Designing a minibinder against 7,8-dihydroneopterin aldolase

A histidine in a proline-rich loop is the most distinctive residue of this site on 7,8-dihydroneopterin aldolase from Deinococci. Beside the loop lies a helical stretch carrying two glutamates and a phenylalanine.

Target sequence: MASAGTGRVVLSGLAFHGRHGVYQEESVFGARFVVDAELYYEFADIADELPQAVNYAAVYDLISGIVTGERWQLLEALAGRLARAVLAEQPRLSAVTVRVHKPHAPLPGVFEDVFAELHLTRR

The starting design is a helical minibinder of 91 residues: NIKERNKKMAEKLMRVLKKIQKLYDEGKYEKVRDNLFSNIMFMLILFREQGLKELYDETERIYYLLESDDDAQEEVIERLMRVVRAFYAEQ

Here is the predicted structure of the unmutated complex.
């Protein structure tokens, strides 16, 4: 028996200038944050009509407004804020995965990335 | 202990800056810029915490050059290497 046909639409690599973090320099200068959002819903049998799909353009605008317009100290808190907002915005979603990347985190050394990831399901 | 933490942070930055100096000496300027980009926020924080105002101000200028003017790449590297040498002199 096949599953219910849950798929995902991914907004990958959304780059914004944000001022998140605990240091005053982070709020004064800001830095590049990158967001991935995986939007889970059932579309295996979707009709080819725009209103049938999750509105990922609205999701993009929502994420942009939060990342550029709000300030959060913790990556985990920002990821939670984004995940809850996306689920509330798009009732058709069964779940969302959000990754918030902070590649310029103020850590001494050489590293590729720092990110927080949250998978949040609808009850 | 704040003084012990700042000393450890300064030691870590010294190792990063030595790597930057080596990359610069080898002509690997793209990697110099990559390392700068990864560490510039840490540098700003450390220089403020150590009261190194001249280094902080120069690093702030480098930050704005990175954010606003792609044509300033040579200036960014030149200013960075002055910061590197000045930080060594302060230690």

Every structure here, and every gain, loss or tie, is a computed estimate rather than a measurement. Each mutant is built on the best binder so far, the working design, and compared with it. Replacements are always in the binder.

Mutant 1. p.Ile45Ser puts a small polar side chain in helix 2. The starting design has no reliable placement on the target, so the old residue's partners are unknown. Predicted affinity decreases. The mutant has no dependable pose either, leaving no contacts to explain the drop.

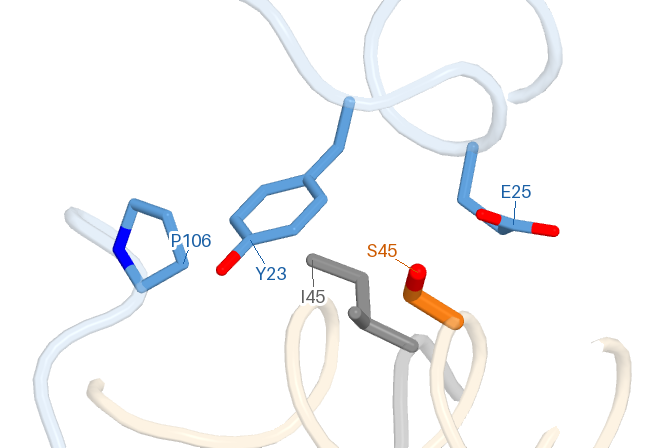
p.Ile45Ser, with the old side chain in gray, the new one in orange, and target Tyr23, Glu25 and Pro106 in blue. Each close-up shows one of several predicted models, with close polar atoms joined by dashes; the description keeps to bonds found in a majority of the models.

Mutant 2. p.Arg82Lys exchanges one positive residue for another in helix 4, at a position with no known partners. The replacement is predicted to be tolerated, with no real change. The docking remains uncertain, and the working design keeps its arginine.

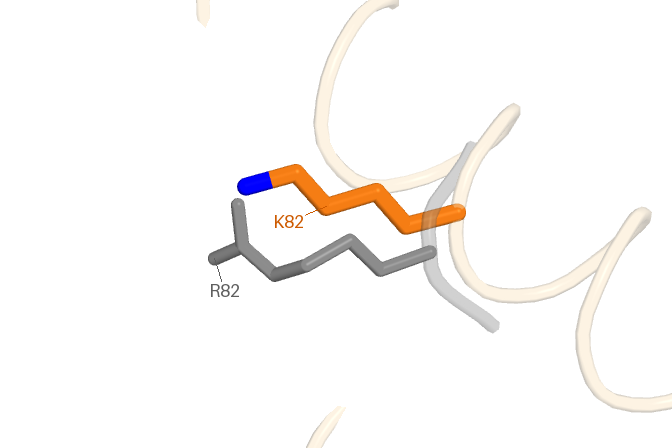
p.Arg82Lys, with no target residue near enough to draw.

Mutant 3. p.Phe37Asp in helix 2 and p.Tyr56Glu in helix 3 turn two aromatics, neither with assignable contacts, into acids. The pair scores below the working design. No trustworthy pose emerges, so it is only a guess that extra negative charge suits this glutamate-bearing site poorly.

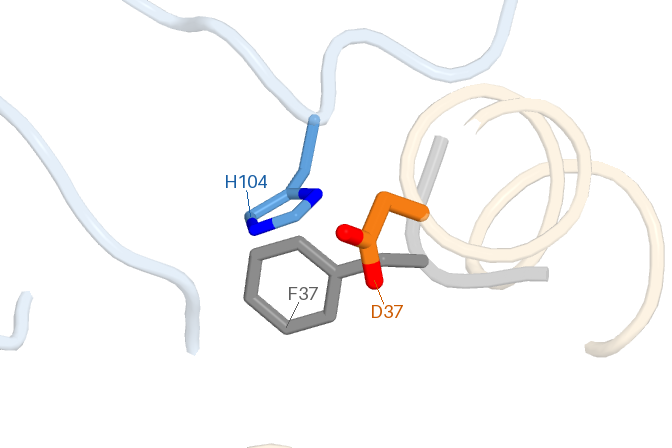
p.Phe37Asp, shown with target His104.

Mutant 4. p.Met41Arg adds a charge to helix 2, while p.Arg61Lys conserves one in helix 3. What the old residues touch is unknown. This mutant is predicted to bind worse, and with its placement unresolved, neither replacement can be singled out.

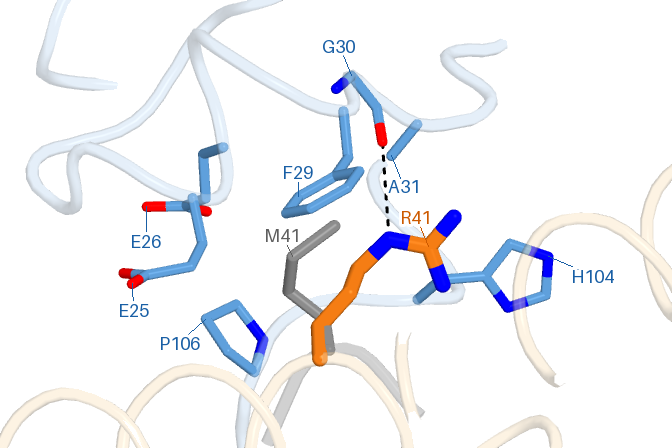
p.Met41Arg among target residues including Glu25, Glu26, Phe29, His104 and Pro106.

Mutant 5. p.Met41Glu and p.Ile45Met alter two hydrophobic residues a turn apart on helix 2, again without known partners. The combination is predicted to be damaging. The modelled complex is too uncertain to say why.

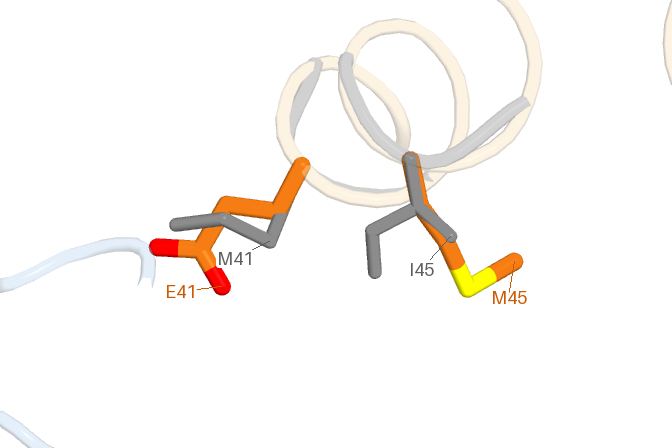
p.Met41Glu and p.Ile45Met, with the old binder laid onto the new pose and no target residue close enough to draw.

Mutant 6. p.Arg48His in helix 2 and p.Tyr63Val in helix 3 shorten two large side chains that have no established contacts. Predicted affinity increases greatly, and this becomes the working design. The binder now has a well-defined pose: its His48 hydrogen-bonds to and rests against target Glu25, and its Val63 meets target Phe29. A compact hydrogen-bond donor suits a carboxylate, and valine offers a nonpolar surface to an aromatic ring. The smaller residues may let the helices seat properly, though their contributions cannot be separated.

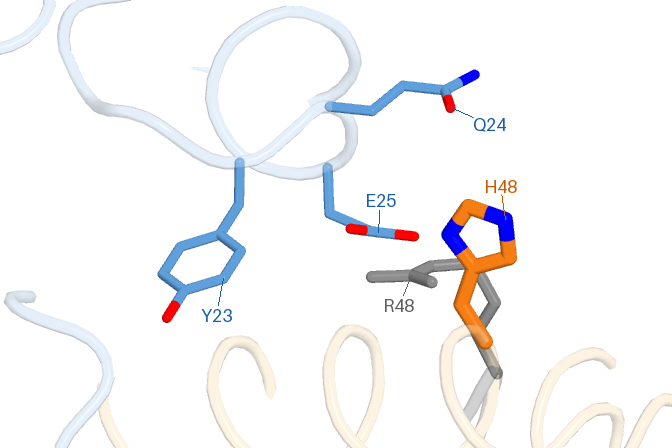
p.Arg48His, shown with target Tyr23, Gln24 and Glu25.

Mutant 7. p.Asp34Asn neutralizes a helix 2 residue that lies against target His104 and hydrogen-bonds to it. Predicted affinity is essentially unchanged. Asparagine keeps both interactions, suggesting that the hydrogen bond needs no negative charge. The working design retains Asp34.

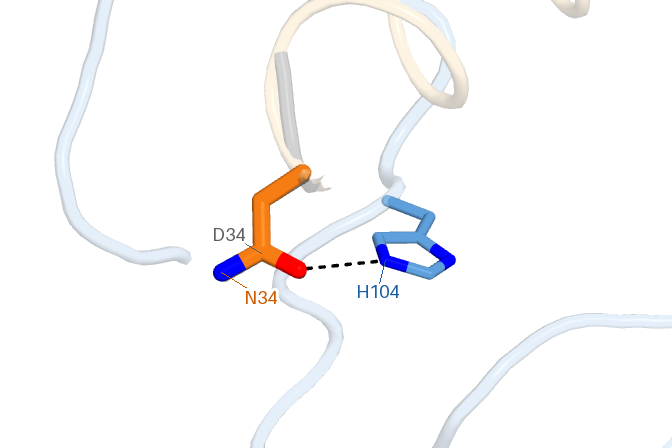
p.Asp34Asn beside target His104.

Mutant 8. p.Ser38Thr and p.Asn39Ile change neighbours in helix 2. Binder Ser38 sits against target His104 and Phe111, while binder Asn39 touches target Pro108 and hydrogen-bonds to the backbone of target Gly109. The mutant scores far below the working design. Threonine keeps the packing and adds a hydrogen bond to target His104, but isoleucine cannot make the backbone bond. Although some contacts appear elsewhere, binder Lys31 loses its salt bridge to target Glu112, and binder Asn35 its bond to the backbone of target Phe111. Two beta-branched residues may shift the helix against the loop.

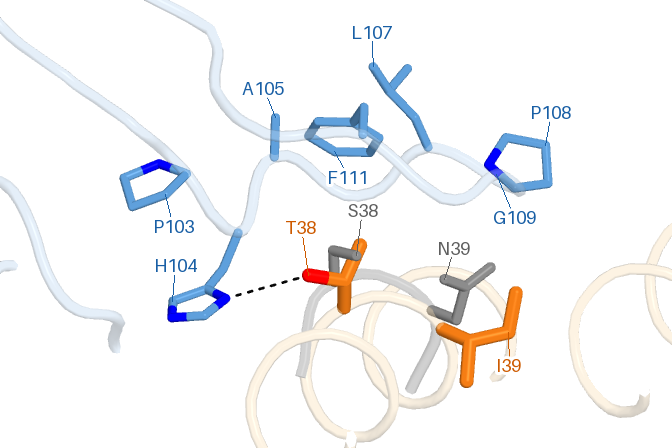
p.Ser38Thr and p.Asn39Ile, with target residues including His104, Pro108, Gly109 and Phe111.

Mutant 9. p.Lys12Arg in helix 1 accompanies p.Phe42Leu in helix 2. The lysine touches target Pro108, and the phenylalanine spans target Pro106, Leu107 and Pro108. Predicted affinity decreases sharply. Arginine adds a hydrogen bond to the backbone of target Pro108, but leucine no longer reaches target Leu107. Aromatic rings pack well on prolines, so losing the ring is a plausible cause, though it is not tested alone.

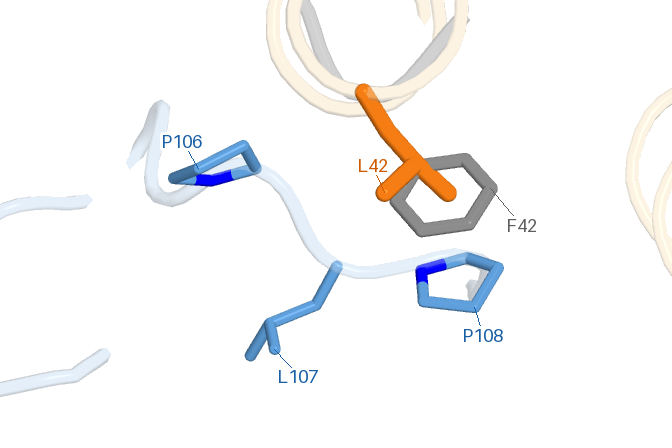
p.Phe42Leu, shown with target Pro106, Leu107 and Pro108.

Mutant 10. p.His48Trp enlarges the helix 2 residue that hydrogen-bonds to target Glu25. The result is predicted to bind much worse. Tryptophan still leans on the glutamate, but the hydrogen bond is gone, and a new contact between binder Met41 and target Phe29 does not compensate. The larger ring probably cannot aim its NH at the carboxylate.

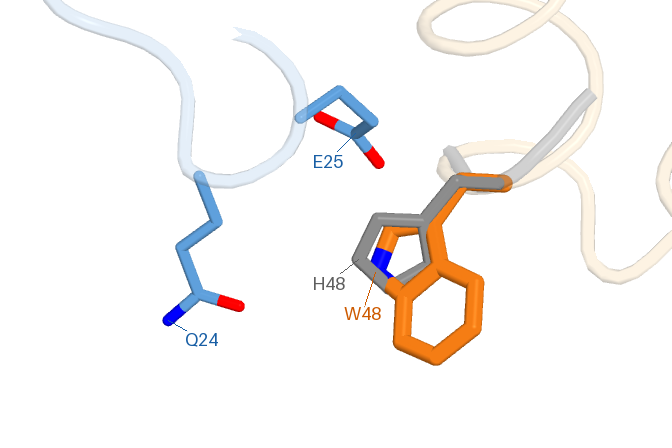
p.His48Trp beside target Gln24 and Glu25.

Mutant 11. p.Ser38Ala removes the hydroxyl from the helix 2 residue lying against target His104 and Phe111. This is predicted to be advantageous, and Ala38 joins the working design. Alanine keeps both partners, while binder Asn39 slips off target Pro108, so the contacts alone do not explain the gain. The serine makes no hydrogen bond to the target, and alanine likely avoids burying a polar group while also favoring the helix.

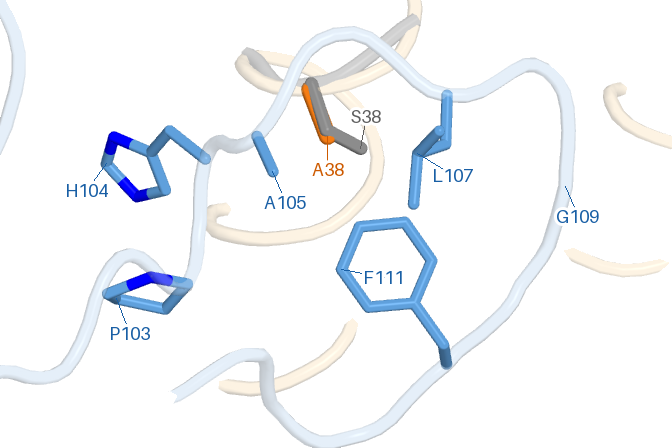
p.Ser38Ala among target residues including His104, Ala105, Leu107 and Phe111.

Mutant 12. p.Phe37Ser and p.Phe42Met remove two rings from helix 2, the first resting on target His104 and the second on target Pro106 through Pro108. Together they are predicted to be very damaging. Serine only grazes the histidine, whereas methionine keeps the old partners. Binder Asp34 gains a salt bridge to target Arg32, without rescuing the mutant. Lost aromatic surface at either position could be responsible.

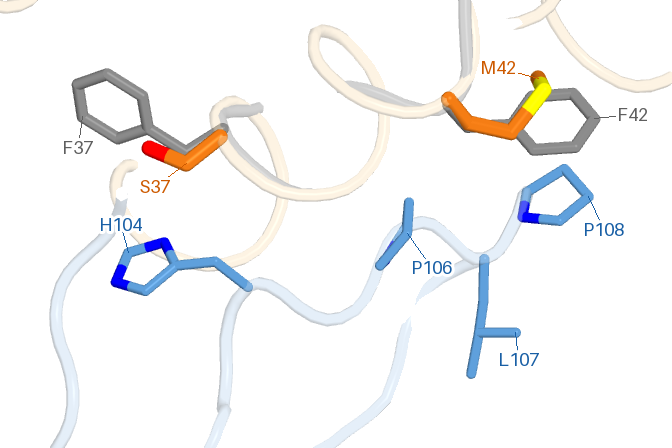
p.Phe42Met and p.Phe37Ser, with target His104, Pro106, Leu107 and Pro108.

Mutant 13. p.Lys12Ile changes a helix 1 contact with target Pro108, and p.Ile45Arg changes a helix 2 residue nestled among target Tyr23, Glu25 and Pro106. A large decrease in predicted affinity follows. The new isoleucine hardly reaches its proline. Arginine hydrogen-bonds to target Tyr23 but leaves the other partners. Binder His48 also loses its bond to target Glu25, and binder Asp34 moves from target His104 to target Arg32 and Pro103. A long, charged residue at position 45 may displace the helix, though either replacement could contribute.

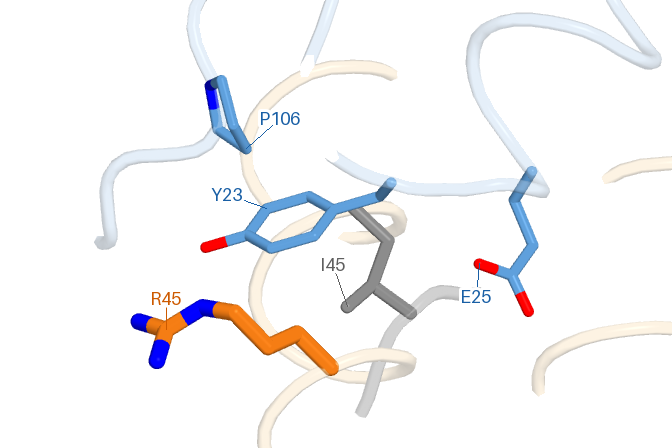
p.Ile45Arg, shown with target Tyr23, Glu25 and Pro106.

Mutant 14. p.Asn35Tyr replaces a helix 2 amide that touches target Val110 and hydrogen-bonds to the backbone of target Phe111. The mutant is predicted to bind far worse. Tyrosine keeps the valine contact but loses the bond, and binder Lys19 comes away from that same valine. The loop backbone here appears to need a short polar partner.

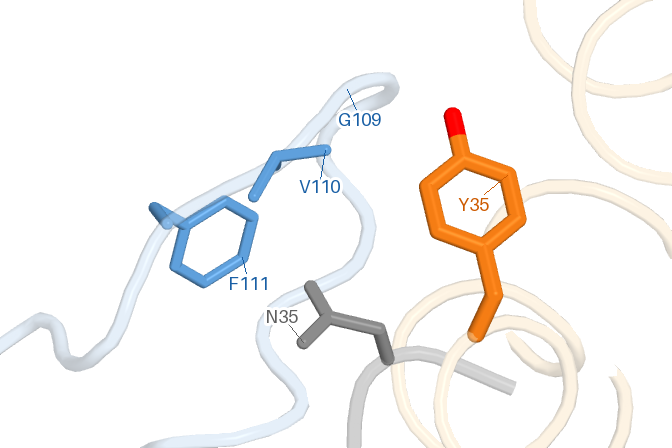
p.Asn35Tyr beside target Gly109, Val110 and Phe111.

Mutant 15. p.Phe42Tyr adds a hydroxyl to the helix 2 ring covering target Pro106, Leu107 and Pro108. It scores about level with the working design, which keeps Phe42. Tyrosine covers the same residues. Since the mutants carrying leucine or methionine here fare badly, this supports a preference for a flat aromatic face.

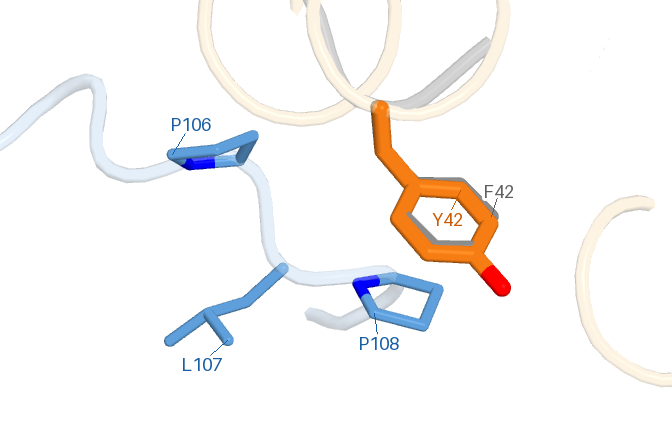
p.Phe42Tyr, shown with target Pro106, Leu107 and Pro108.

Mutant 16. p.Met9Leu alters a helix 1 residue resting on target Pro108, and p.Asn39Pro alters the helix 2 residue bonded to the backbone of target Gly109. Predicted affinity decreases steeply. Leucine finds no lasting contact, proline merely brushes target Leu107, and the salt bridge from binder Lys31 to target Glu112 disappears. Proline cannot donate the hydrogen bond and probably distorts the helix, although the shorter reach of leucine may matter too.

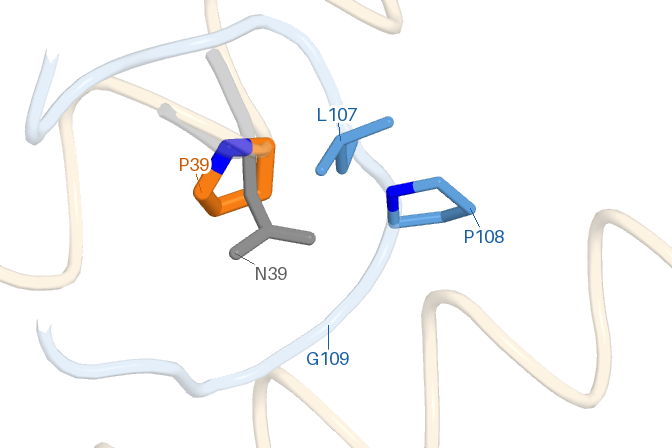
p.Asn39Pro beside target Leu107, Pro108 and Gly109.

Mutant 17. p.Val16Ile in helix 1 comes with p.Tyr56Arg in helix 3. The valine touches target Gly109, and the tyrosine lies against target Glu25. The pair scores far below the working design. Isoleucine contacts target Pro108 instead, and arginine forms a salt bridge with the glutamate. These contacts do not readily explain the loss; crowding at the loop or missing tyrosine packing may outweigh the new charge pair.

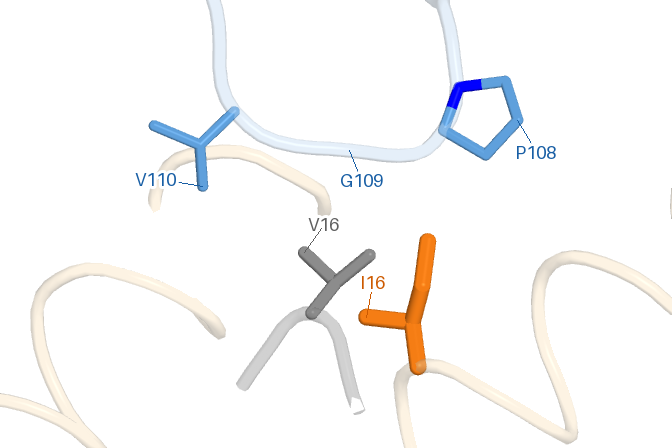
p.Val16Ile, shown with target Pro108, Gly109 and Val110.

Mutant 18. p.Glu60Asp removes one methylene from a helix 3 residue that lies against target Phe29. The replacement is predicted to be strongly damaging. Aspartate scarcely reaches the ring, though binder Met41 now touches it. Because the charge is unchanged, the likely cause is length: glutamate's methylenes can supply nonpolar packing.

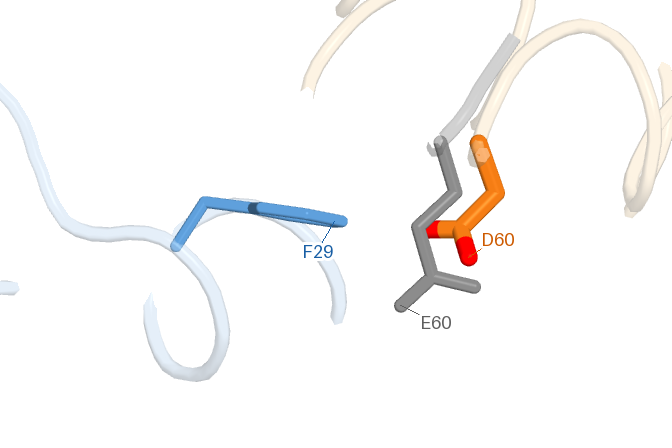
p.Glu60Asp beside target Phe29.

The best design overall is mutant 11, which carries p.Ser38Ala, p.Arg48His and p.Tyr63Val. It is predicted to bind far better than the starting design, with a confidently modelled interface.

Final sequence: NIKERNKKMAEKLMRVLKKIQKLYDEGKYEKVRDNLFANIMFMLILFHEQGLKELYDETERIVYLLESDDDAQEEVIERLMRVVRAFYAEQ

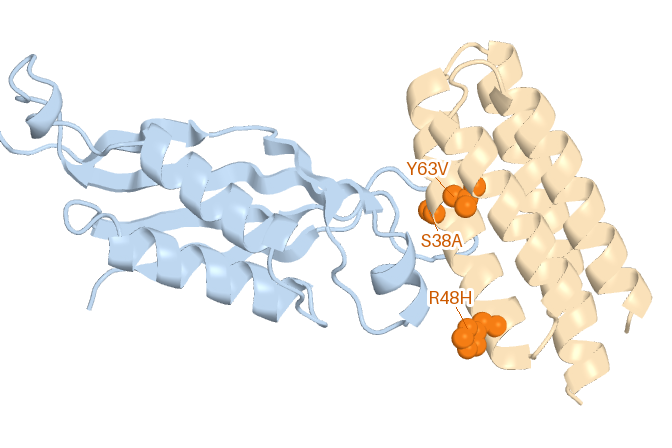
The whole final complex, with the target in pale blue, the binder in pale orange and the side chains that differ from the start as orange spheres.

The predictions favor a binder that lays helix 2 closely along the target loop from His104 to Phe111. On the binder, that means a small alanine at 38, an aromatic ring at 42 (Phe or Tyr) over the prolines, and probably a ring at 37 and hydrophobic isoleucine at 45. Short polar residues supply the hydrogen bonds: Asp or Asn at 34 for target His104, and Asn at 35 and 39 for the loop backbone. Binder Lys31 pairs with target Glu112, while binder Met9, Lys12, Leu13, Val16 and Lys19 cover target Pro108 through Val110. At the target's helical stretch, the models favor binder His48 and Tyr56 against target Glu25, and binder Leu44, Glu60, Val63 and Tyr64 around target Phe29.

Single replacements argue against bulky rings at binder positions 35 and 48 and against a shorter side chain at 60. With less certainty, the paired ones argue against beta-branching at 38 and 39, proline at 39, losing the rings at 37 and 42, and arginine at 45 or 56. In these predictions, keeping the close packing and backbone hydrogen bonds serves better than trading them for a new salt bridge.